The target is a DUF2591 domain-containing protein from bacteria.

Target sequence: MGWEMHITRAESWSESETQPIGSEEWVQRVNQDEELAFDRRNGEFYALWKGQETCWLEWRDGEIYSKSPAEPLYCKMLEIAATLKAQVRDDDDRLYLLPGDLLNPSWATPEAKPSLMQKITGFFKK

Starting minibinder sequence: DTSFLEYMYKNAPDDFIREFKKLFLQRLRAAAKAGVELTEEVRLEIAYAAYQAVSEKMRKEAQ

Predicted starting complex, target first:
């Protein structure tokens, strides 16, 4: 329930099924990465990073997402996205390219009004 | 006017909220491509319609 970050090949994460990351691609990516392991208690495509319950990634509907990742997990998502020839986007499809973009995104200005999606998701930051 | 959003975030399961966000964003983008000005009122109308559509989909799946 909160603001999410998405690894997607599509221009919008909501359209990931049109340019999908395959579930089999995700499975191979997890199995080849010593830092990732599936946690089948939470779903077939749910993985933990470094065994930490708060650092999860889940594949669904052609994309990989997590809830409000802290900077270390966000940087891991940038790495995964690069290896899958995908990009990291937030709920509003804003593009994130660099480690610094999490806290200081180039598209944010002091005058920018919160989007409706930000109002919907920002209340439940955890 | 935004009471349905507060209700949804207090009461809806995560799968509902995810489907809502997906449908809302899809329809918002479709409206922008059609040249519709996305005022706050229009965005809320689109959000409410998406909420209703996901509610109906989930109701049918429960049957």
């Amino acid at each position: 329930m909160g603001w999410e970050m998405h690894i997607t090949r599509a221009e919008s994460w909501s359209e990931s099924e049109t340019q999908p990351i395959g579930s089999e691609e995700w499975v191979q990516r997890v199995n080849q990465d010593e830092e990732l392991a599936f946690d089948r208690r939470n779903g077939e495509f749910y993985a933990l990073w470094k065994g930490q319950e708060t650092c999860w990634l889940e594949w669904r509907d052609g994309e990989i997402y997590s809830k409000s990742p802290a900077e270390p997990l966000y940087c891991k998502m940038l790495e995964i996205a690069a290896t899958l020839k995908a990009q990291v986007r937030d709920d509003d499809d804003r593009l994130y390219l660099l480690p610094g973009d999490l806290l200081n995104p180039s598209w944010a200005t002091p005058e920018a009004k919160p989007s409706l999606m930000q109002k919907i998701t920002g209340f439940f930051k955890k | 006017d935004t009471s349905f959003l507060e209700y949804m975030y207090k009461n809806a399961p995560d799968d509902f909220i995810r489907e809502f966000k997906k449908l809302f964003l899809q329809r918002l983008r479709a409206a922008a491509k059609a040249g519709v000005e996305l005022t706050e009122e229009v965005r809320l109308e689109i959000a409410y319609a998406a909420y209703q559509a996901v509610s109906e989909k989930m109701r049918k799946e429960a049957q």

Every structure, contact and binding effect described here was computed, not measured; plausible as they are, they remain predictions.

The first mutant carried two edits to the starting binder, Y9M on helix 1 and K21F on helix 2. It was computed to be strongly unfavorable, so the starting design stayed the working design. Y9 had packed on I120 and F124 of the target and hydrogen-bonded to the backbone of I120. K21 had paired with the target's acids E4 and D91 and packed on W13, D91 and M117. The model no longer placed the mutant with any confidence, so its new contacts can't be read. Both new side chains are greasy, and the loss of a hydroxyl and a positive charge may have hurt.

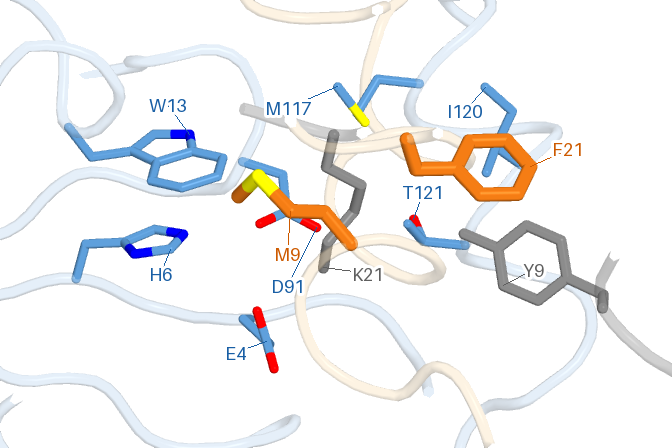
Y9M and K21F, laid onto the earlier pose, near target residues E4, W13, D91, M117 and I120; old side chains are gray, new ones orange and the target's residues blue. The close-ups each come from a single predicted structure, whose polar contacts are dashed; the text counts only contacts that most of the models share.

Next came D14M, at the start of helix 2. It came out behind in the prediction, and the working design was kept. D14 had packed on M1, in a loop at the target's N-terminus. Methionine might seem a natural partner for another methionine, but the model lost its confident placement of the binder. The contacts don't explain why.

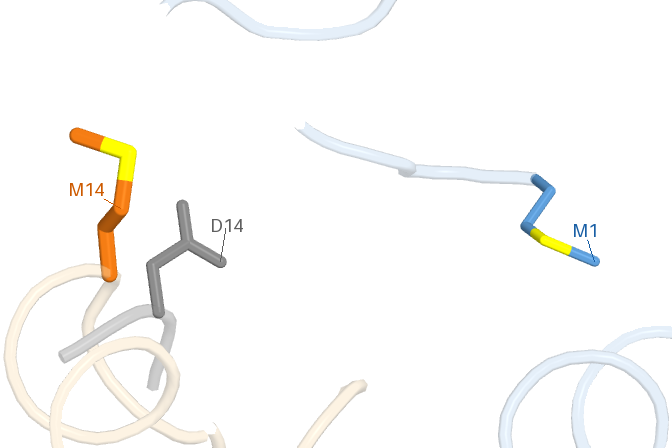
D14M beside target residue M1.

The third mutant was R29Y, further along helix 2. Predicted affinity was essentially unchanged, and the edit was not carried forward. R29 had formed a salt bridge with the target's E11 and packed on S12. Y29 still packed on S12 and hydrogen-bonded to D93, a loop residue. One polar contact probably made up for the other.

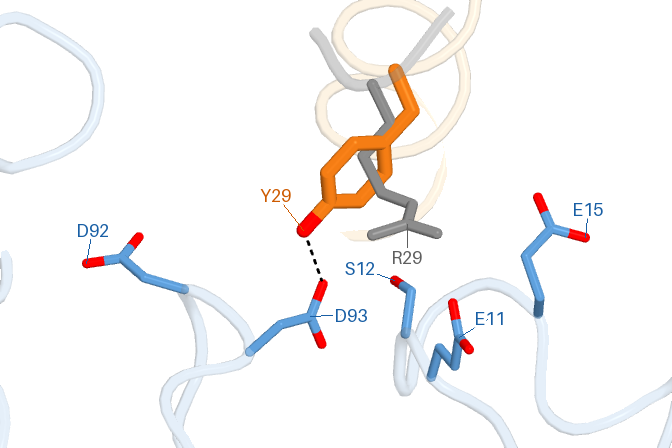
R29Y among target residues E11, S12, E15, D92 and D93.

Then three edits went in together: Y9L, K21L and L25H. Predicted affinity fell, and the working design stood. Besides the contacts of Y9 and K21 already described, this mutant gave up L25, which had packed on the target's W13 and S14. Again the model offered no dependable placement. Trading K21's charge for a greasy leucine near E4 and D91 may have contributed, but the three edits can't be separated.

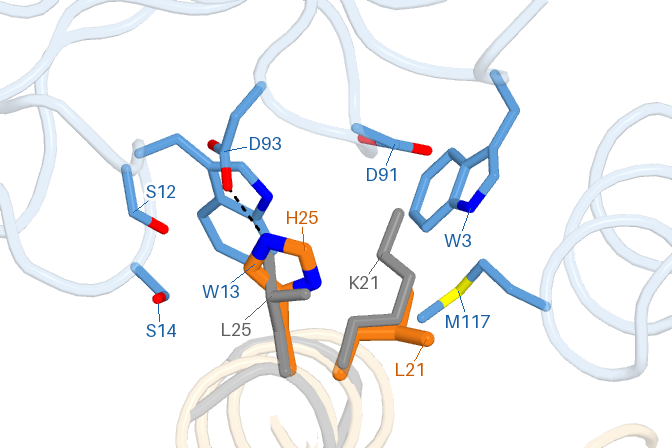
K21L and L25H near target residues W13, S14, D91, D93 and M117.

The fifth mutant paired Y9H with K21R. It, too, was computed to be unfavorable, and was dropped. Arginine keeps the positive charge that faced E4 and D91, so loss of charge at position 21 can't be the reason here. Histidine is smaller than tyrosine and lacks its hydroxyl, which may have weakened the contact with I120. With no reliable pose, that is only a guess.

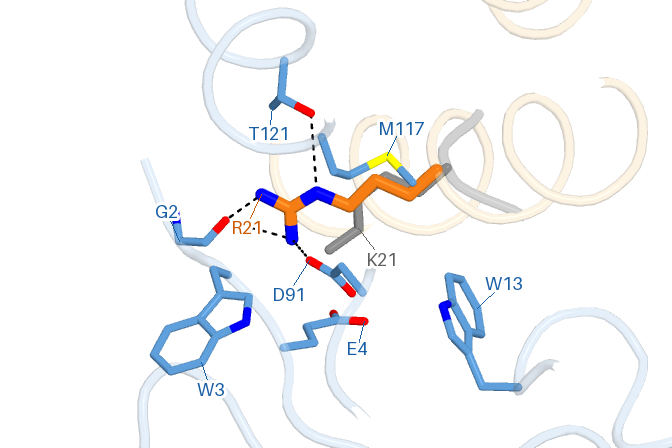
K21R near target residues E4, W13, D91 and M117.

E19D came next, a single edit on helix 2 that shortens an acid by one carbon. It came out ahead in the prediction and became the working design. Before and after, the side chain made a salt bridge with R60, on a strand of the target, and sat near the like-charged D61. Elsewhere, the binder's F24 stopped packing on M117. Nothing in these contacts accounts for the gain.

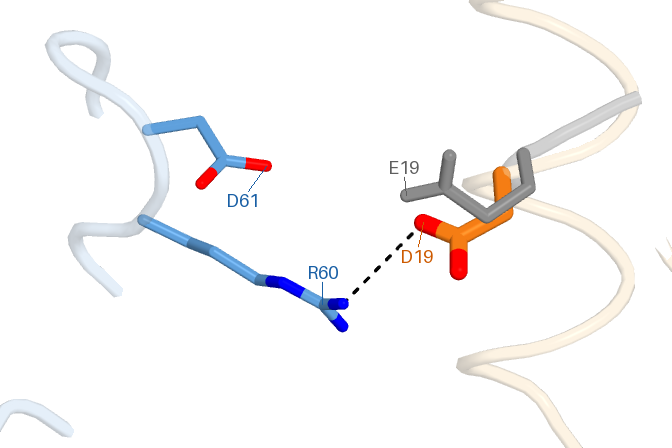
E19D beside target residues R60 and D61.

On that background, R18Y and D19F were made together. Predicted affinity rose again, and both edits were carried forward. R18 had paired with E63 and packed on Y65, but its positive charge lay close to that of R60. Y18 packed on W13, R60 and Y65 and hydrogen-bonded to E63. F19 gave up the salt bridge and made only light contact with R60 and D61. A neutral ring with a hydroxyl may suit the mixed surface around position 18, though the edits weren't tested apart.

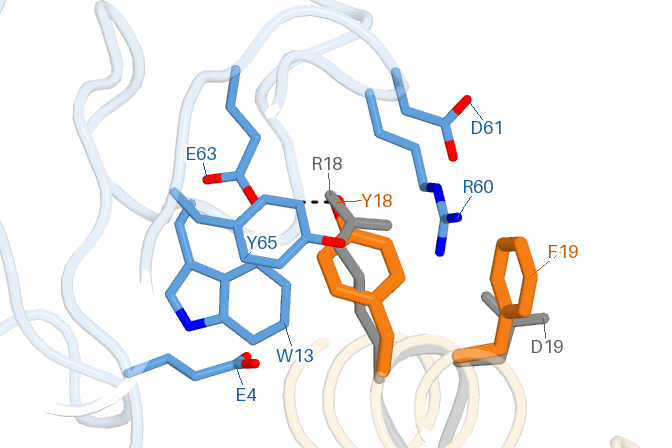
R18Y and D19F among target residues W13, R60, D61, E63 and Y65.

The following mutant combined R29Y with L44Y, on helix 3. It came out behind in the prediction, so the working design was unchanged. R29 by now packed only on S12; Y29 kept that contact and added a hydrogen bond to D93. L44 had no lasting contact with the target, and Y44 merely grazed F123. The contacts, if anything, grew, so they don't explain the loss.

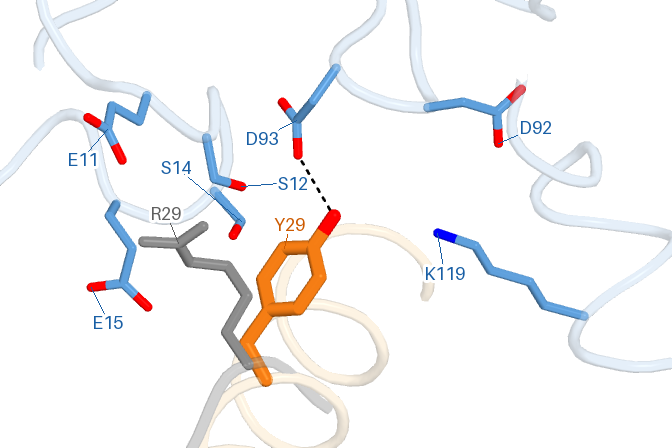
R29Y near target residues E11, S12, E15, D93 and K119.

Three edits followed: F19D on helix 2, with E45K and A49E on helix 3. The mutant was computed to be favorable and became the working design. D19 regained the salt bridge with R60, again close to D61. Positions 45 and 49 had no steady target contact before or after. Y18 now also packed on E63, and F20 on I120. An acid beside R60 is a sensible charge match, but the gain belongs to the three edits jointly.

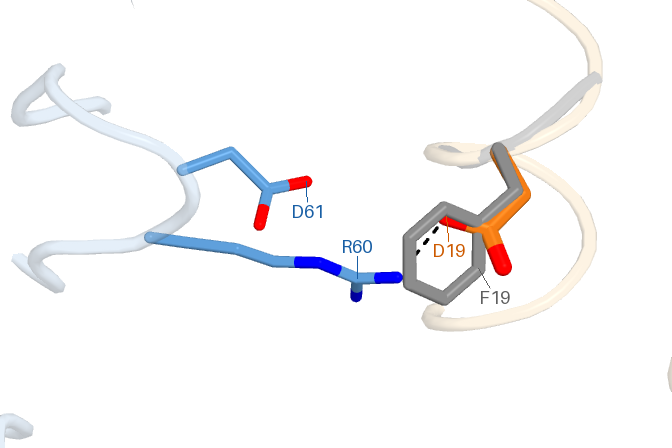
F19D beside target residues R60 and D61.

Y18W was then tried alone. Predicted affinity fell sharply, and Y18 was kept. In the working design, Y18 packed on W13, R60, E63 and Y65, and hydrogen-bonded to E63 and to the backbone of R60. W18 held all that packing and added H6, but it exchanged both hydrogen bonds for one to D61. Tryptophan is bulkier and has no hydroxyl, and losing those two bonds may have mattered more than the extra packing.

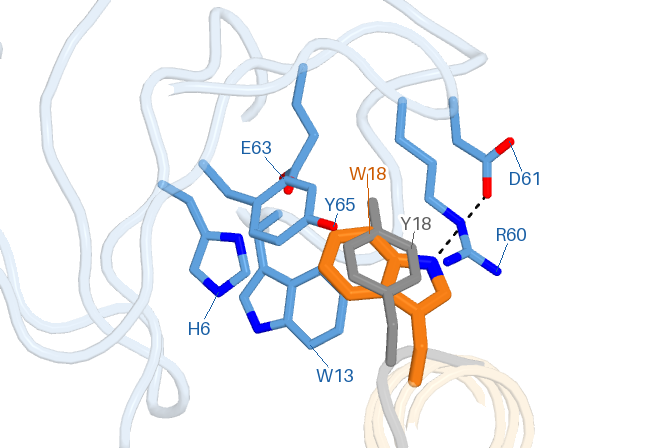
Y18W among target residues H6, W13, R60, D61, E63 and Y65.

The next mutant held F24H and L25N on helix 2, plus M58Y on helix 3. It came out level with the working design and was not adopted. F24 had packed on L116 and I120; H24 packed on M117 instead. N25 lost W13 but kept S14, and formed hydrogen bonds to S12, S14, D93 and the backbone of D91. Position 58 made no steady contact either way. New polar contacts may have offset the greasy ones lost, including F20's on I120.

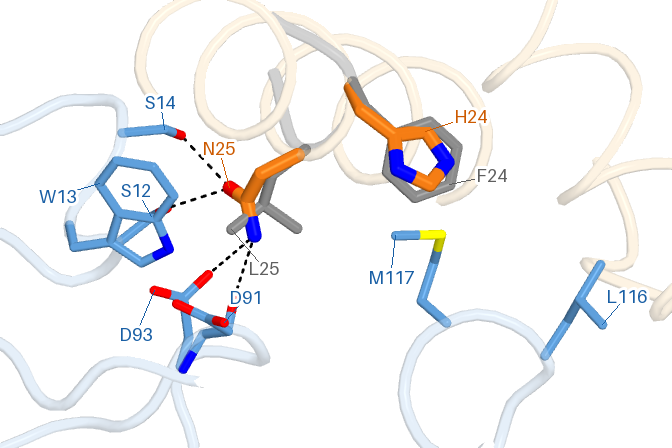
F24H and L25N near target residues S12, W13, S14, D91, D93, L116 and M117.

Q26G was a single edit on helix 2. It was computed to be unfavorable, and Q26 stayed. The glutamine had packed on S14, in a target loop, and hydrogen-bonded to its backbone. Glycine only skimmed S14, and F20 lost its packing on I120. The simplest reading is that glycine has no side chain with which to make the hydrogen bond.

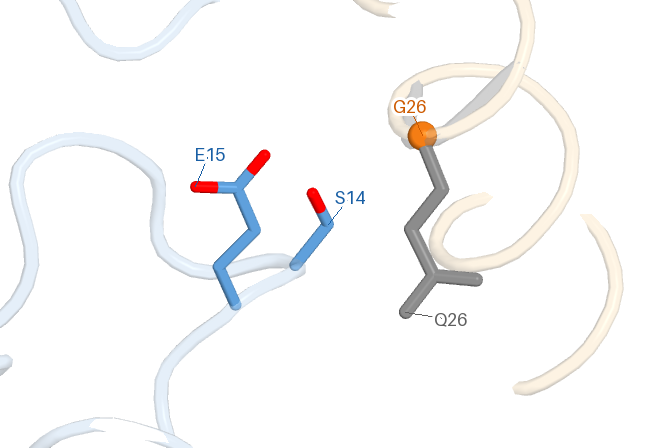
Q26G beside target residues S14 and E15.

F24Y, also alone, left predicted affinity about where it was, so the working design carried on. The old ring had packed on L116 and I120, in a helix of the target; the new one packed on L116 and M117. F20 lost I120, and Y18 lost its packing on E63. Keeping an aromatic ring against this greasy patch probably preserved most of what mattered.

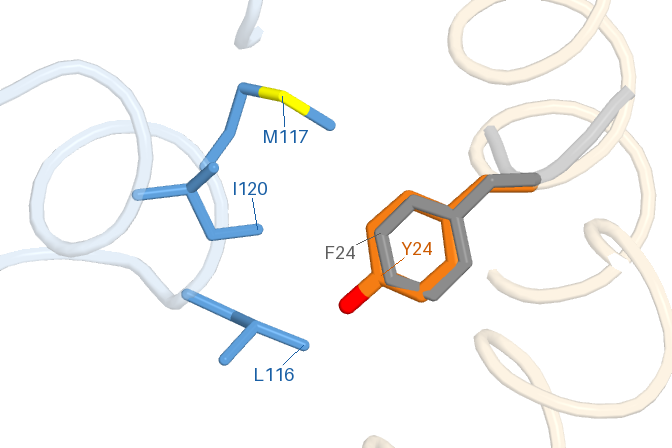
F24Y near target residues L116, M117 and I120.

Then K21H, F24I and R29K were combined, all on helix 2. The mutant came out far behind in the prediction and was discarded. Here the model moved the binder to a different place on the target: H21 packed on C75 and P99, I24 on L98 and P99, and K29 just brushed W107. The contacts of K21 with E4, D91 and W13 were gone. Weakening the positive charge at position 21 may have loosened the original pose, but any of the three edits could be responsible.

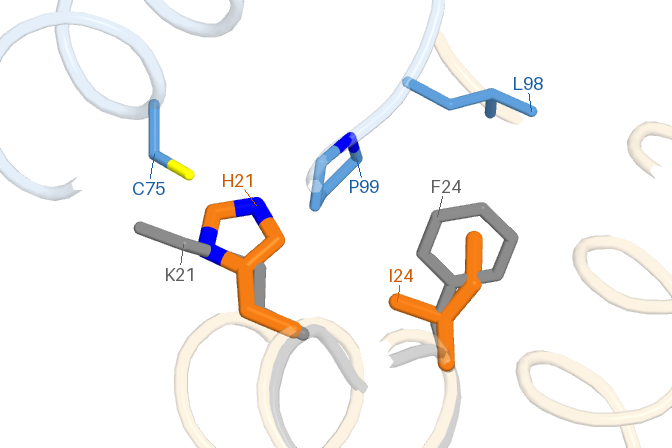
K21H and F24I near target residues C75, L98 and P99, with the old binder laid onto the new pose.

T2S, Y18D and R29L were the next set. Together they were computed to be strongly unfavorable, and the working design held. T2 had no steady contact, R29 packed on S12, and Y18 made the broad contacts already described. No trustworthy pose came back. Y18D removes a ring and places a negative charge near the target's E63, a likely source of repulsion, though the edits weren't separated.

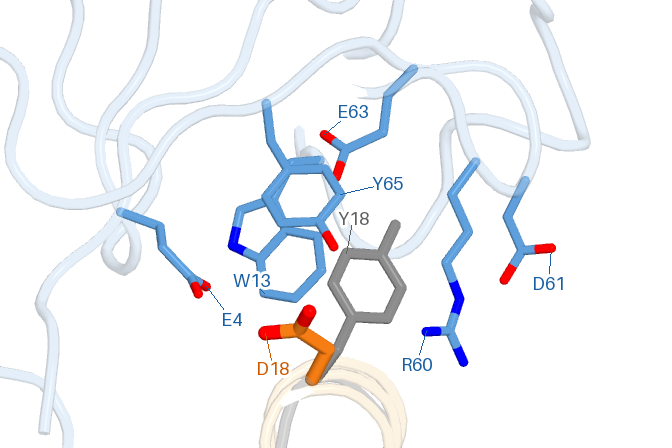
Y18D, laid onto the earlier pose, near target residues W13, R60, D61, E63 and Y65.

Another triple followed: I17L, K22N and L25Y. Predicted affinity dropped steeply, and none of the edits was kept. I17 had packed on M1 and L25 on W13 and S14, while K22 packed on those same two residues and paired with the acids E17 and D61. The model couldn't settle on a pose. Neutral asparagine can't replace lysine's salt bridges, which may be part of the story.

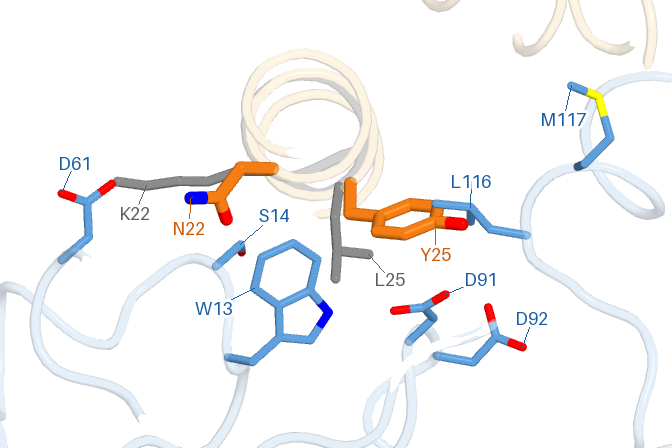
K22N and L25Y, laid onto the earlier pose, near target residues W13, S14, D61, D91 and L116.

L25E tested position 25 alone. It came out behind in the prediction, leaving L25 in place. E25 still packed on S14 but lost W13, and its negative charge sat near that of D93. Exchanging greasy contact for like-charge repulsion is a reasonable explanation.

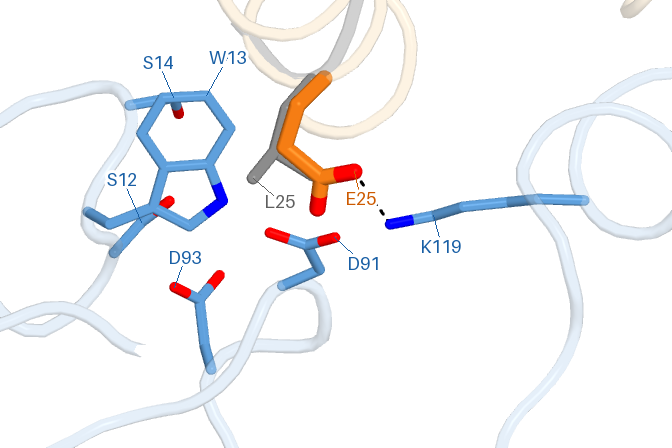
L25E near target residues S12, W13, S14, D91 and D93.

Y9K, on helix 1, was also made alone. Predicted affinity fell, and the edit was rejected. In the working design Y9 packed on M1; K9 had no steady target contact. L5 also lost I120, and Y18 lost its packing on E63. Lysine lacks the aromatic ring that had packed there, which may be why.

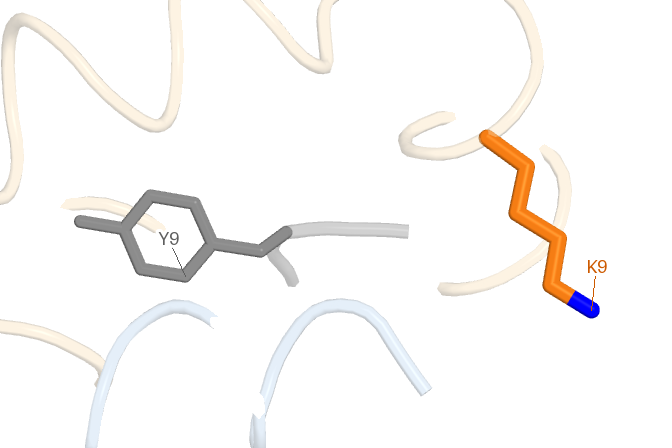
Y9K, with the old binder laid onto the new pose; no target residue is close enough to be drawn.

That leaves the mutant with F19D, E45K and A49E as the overall best. Relative to the start it carries R18Y, E19D, E45K and A49E, and its predicted affinity is far higher, with a confidently modelled interface.

Final sequence: DTSFLEYMYKNAPDDFIYDFKKLFLQRLRAAAKAGVELTEEVRLKIAYEAYQAVSEKMRKEAQ

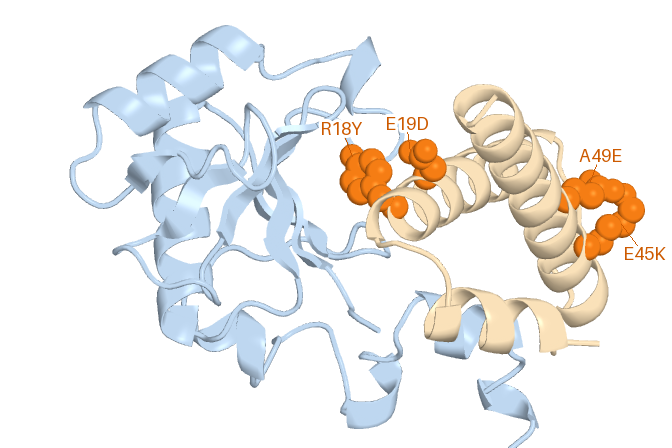
The whole final complex, target pale blue and binder pale orange, with the side chains that differ from the start as orange spheres.

So what does this target want from a binder? The predictions favor an interface carried mainly by helix 2, with support from helix 1. Position 18 wants tyrosine, which can both pack and hydrogen-bond around R60 and E63; tryptophan was much worse alone, and aspartate failed in company. Position 19 favors a short acid facing R60. Lysines at 21 and 22 suit the acids E4, D91, E17 and D61, although their replacements were only tried alongside other edits. Position 24 accepts phenylalanine or tyrosine against the greasy helix around L116. Position 25 favors leucine near W13; glutamate is best avoided, while asparagine was tolerated in a group. Position 26 needs a side chain that can hydrogen-bond at S14, so glycine is a poor choice. On helix 1, tyrosine at 9 is worth keeping: lysine lost alone, and three other replacements lost in combinations. D14 is also best left alone, for reasons the contacts don't show. Position 29 looks more forgiving, at least toward tyrosine.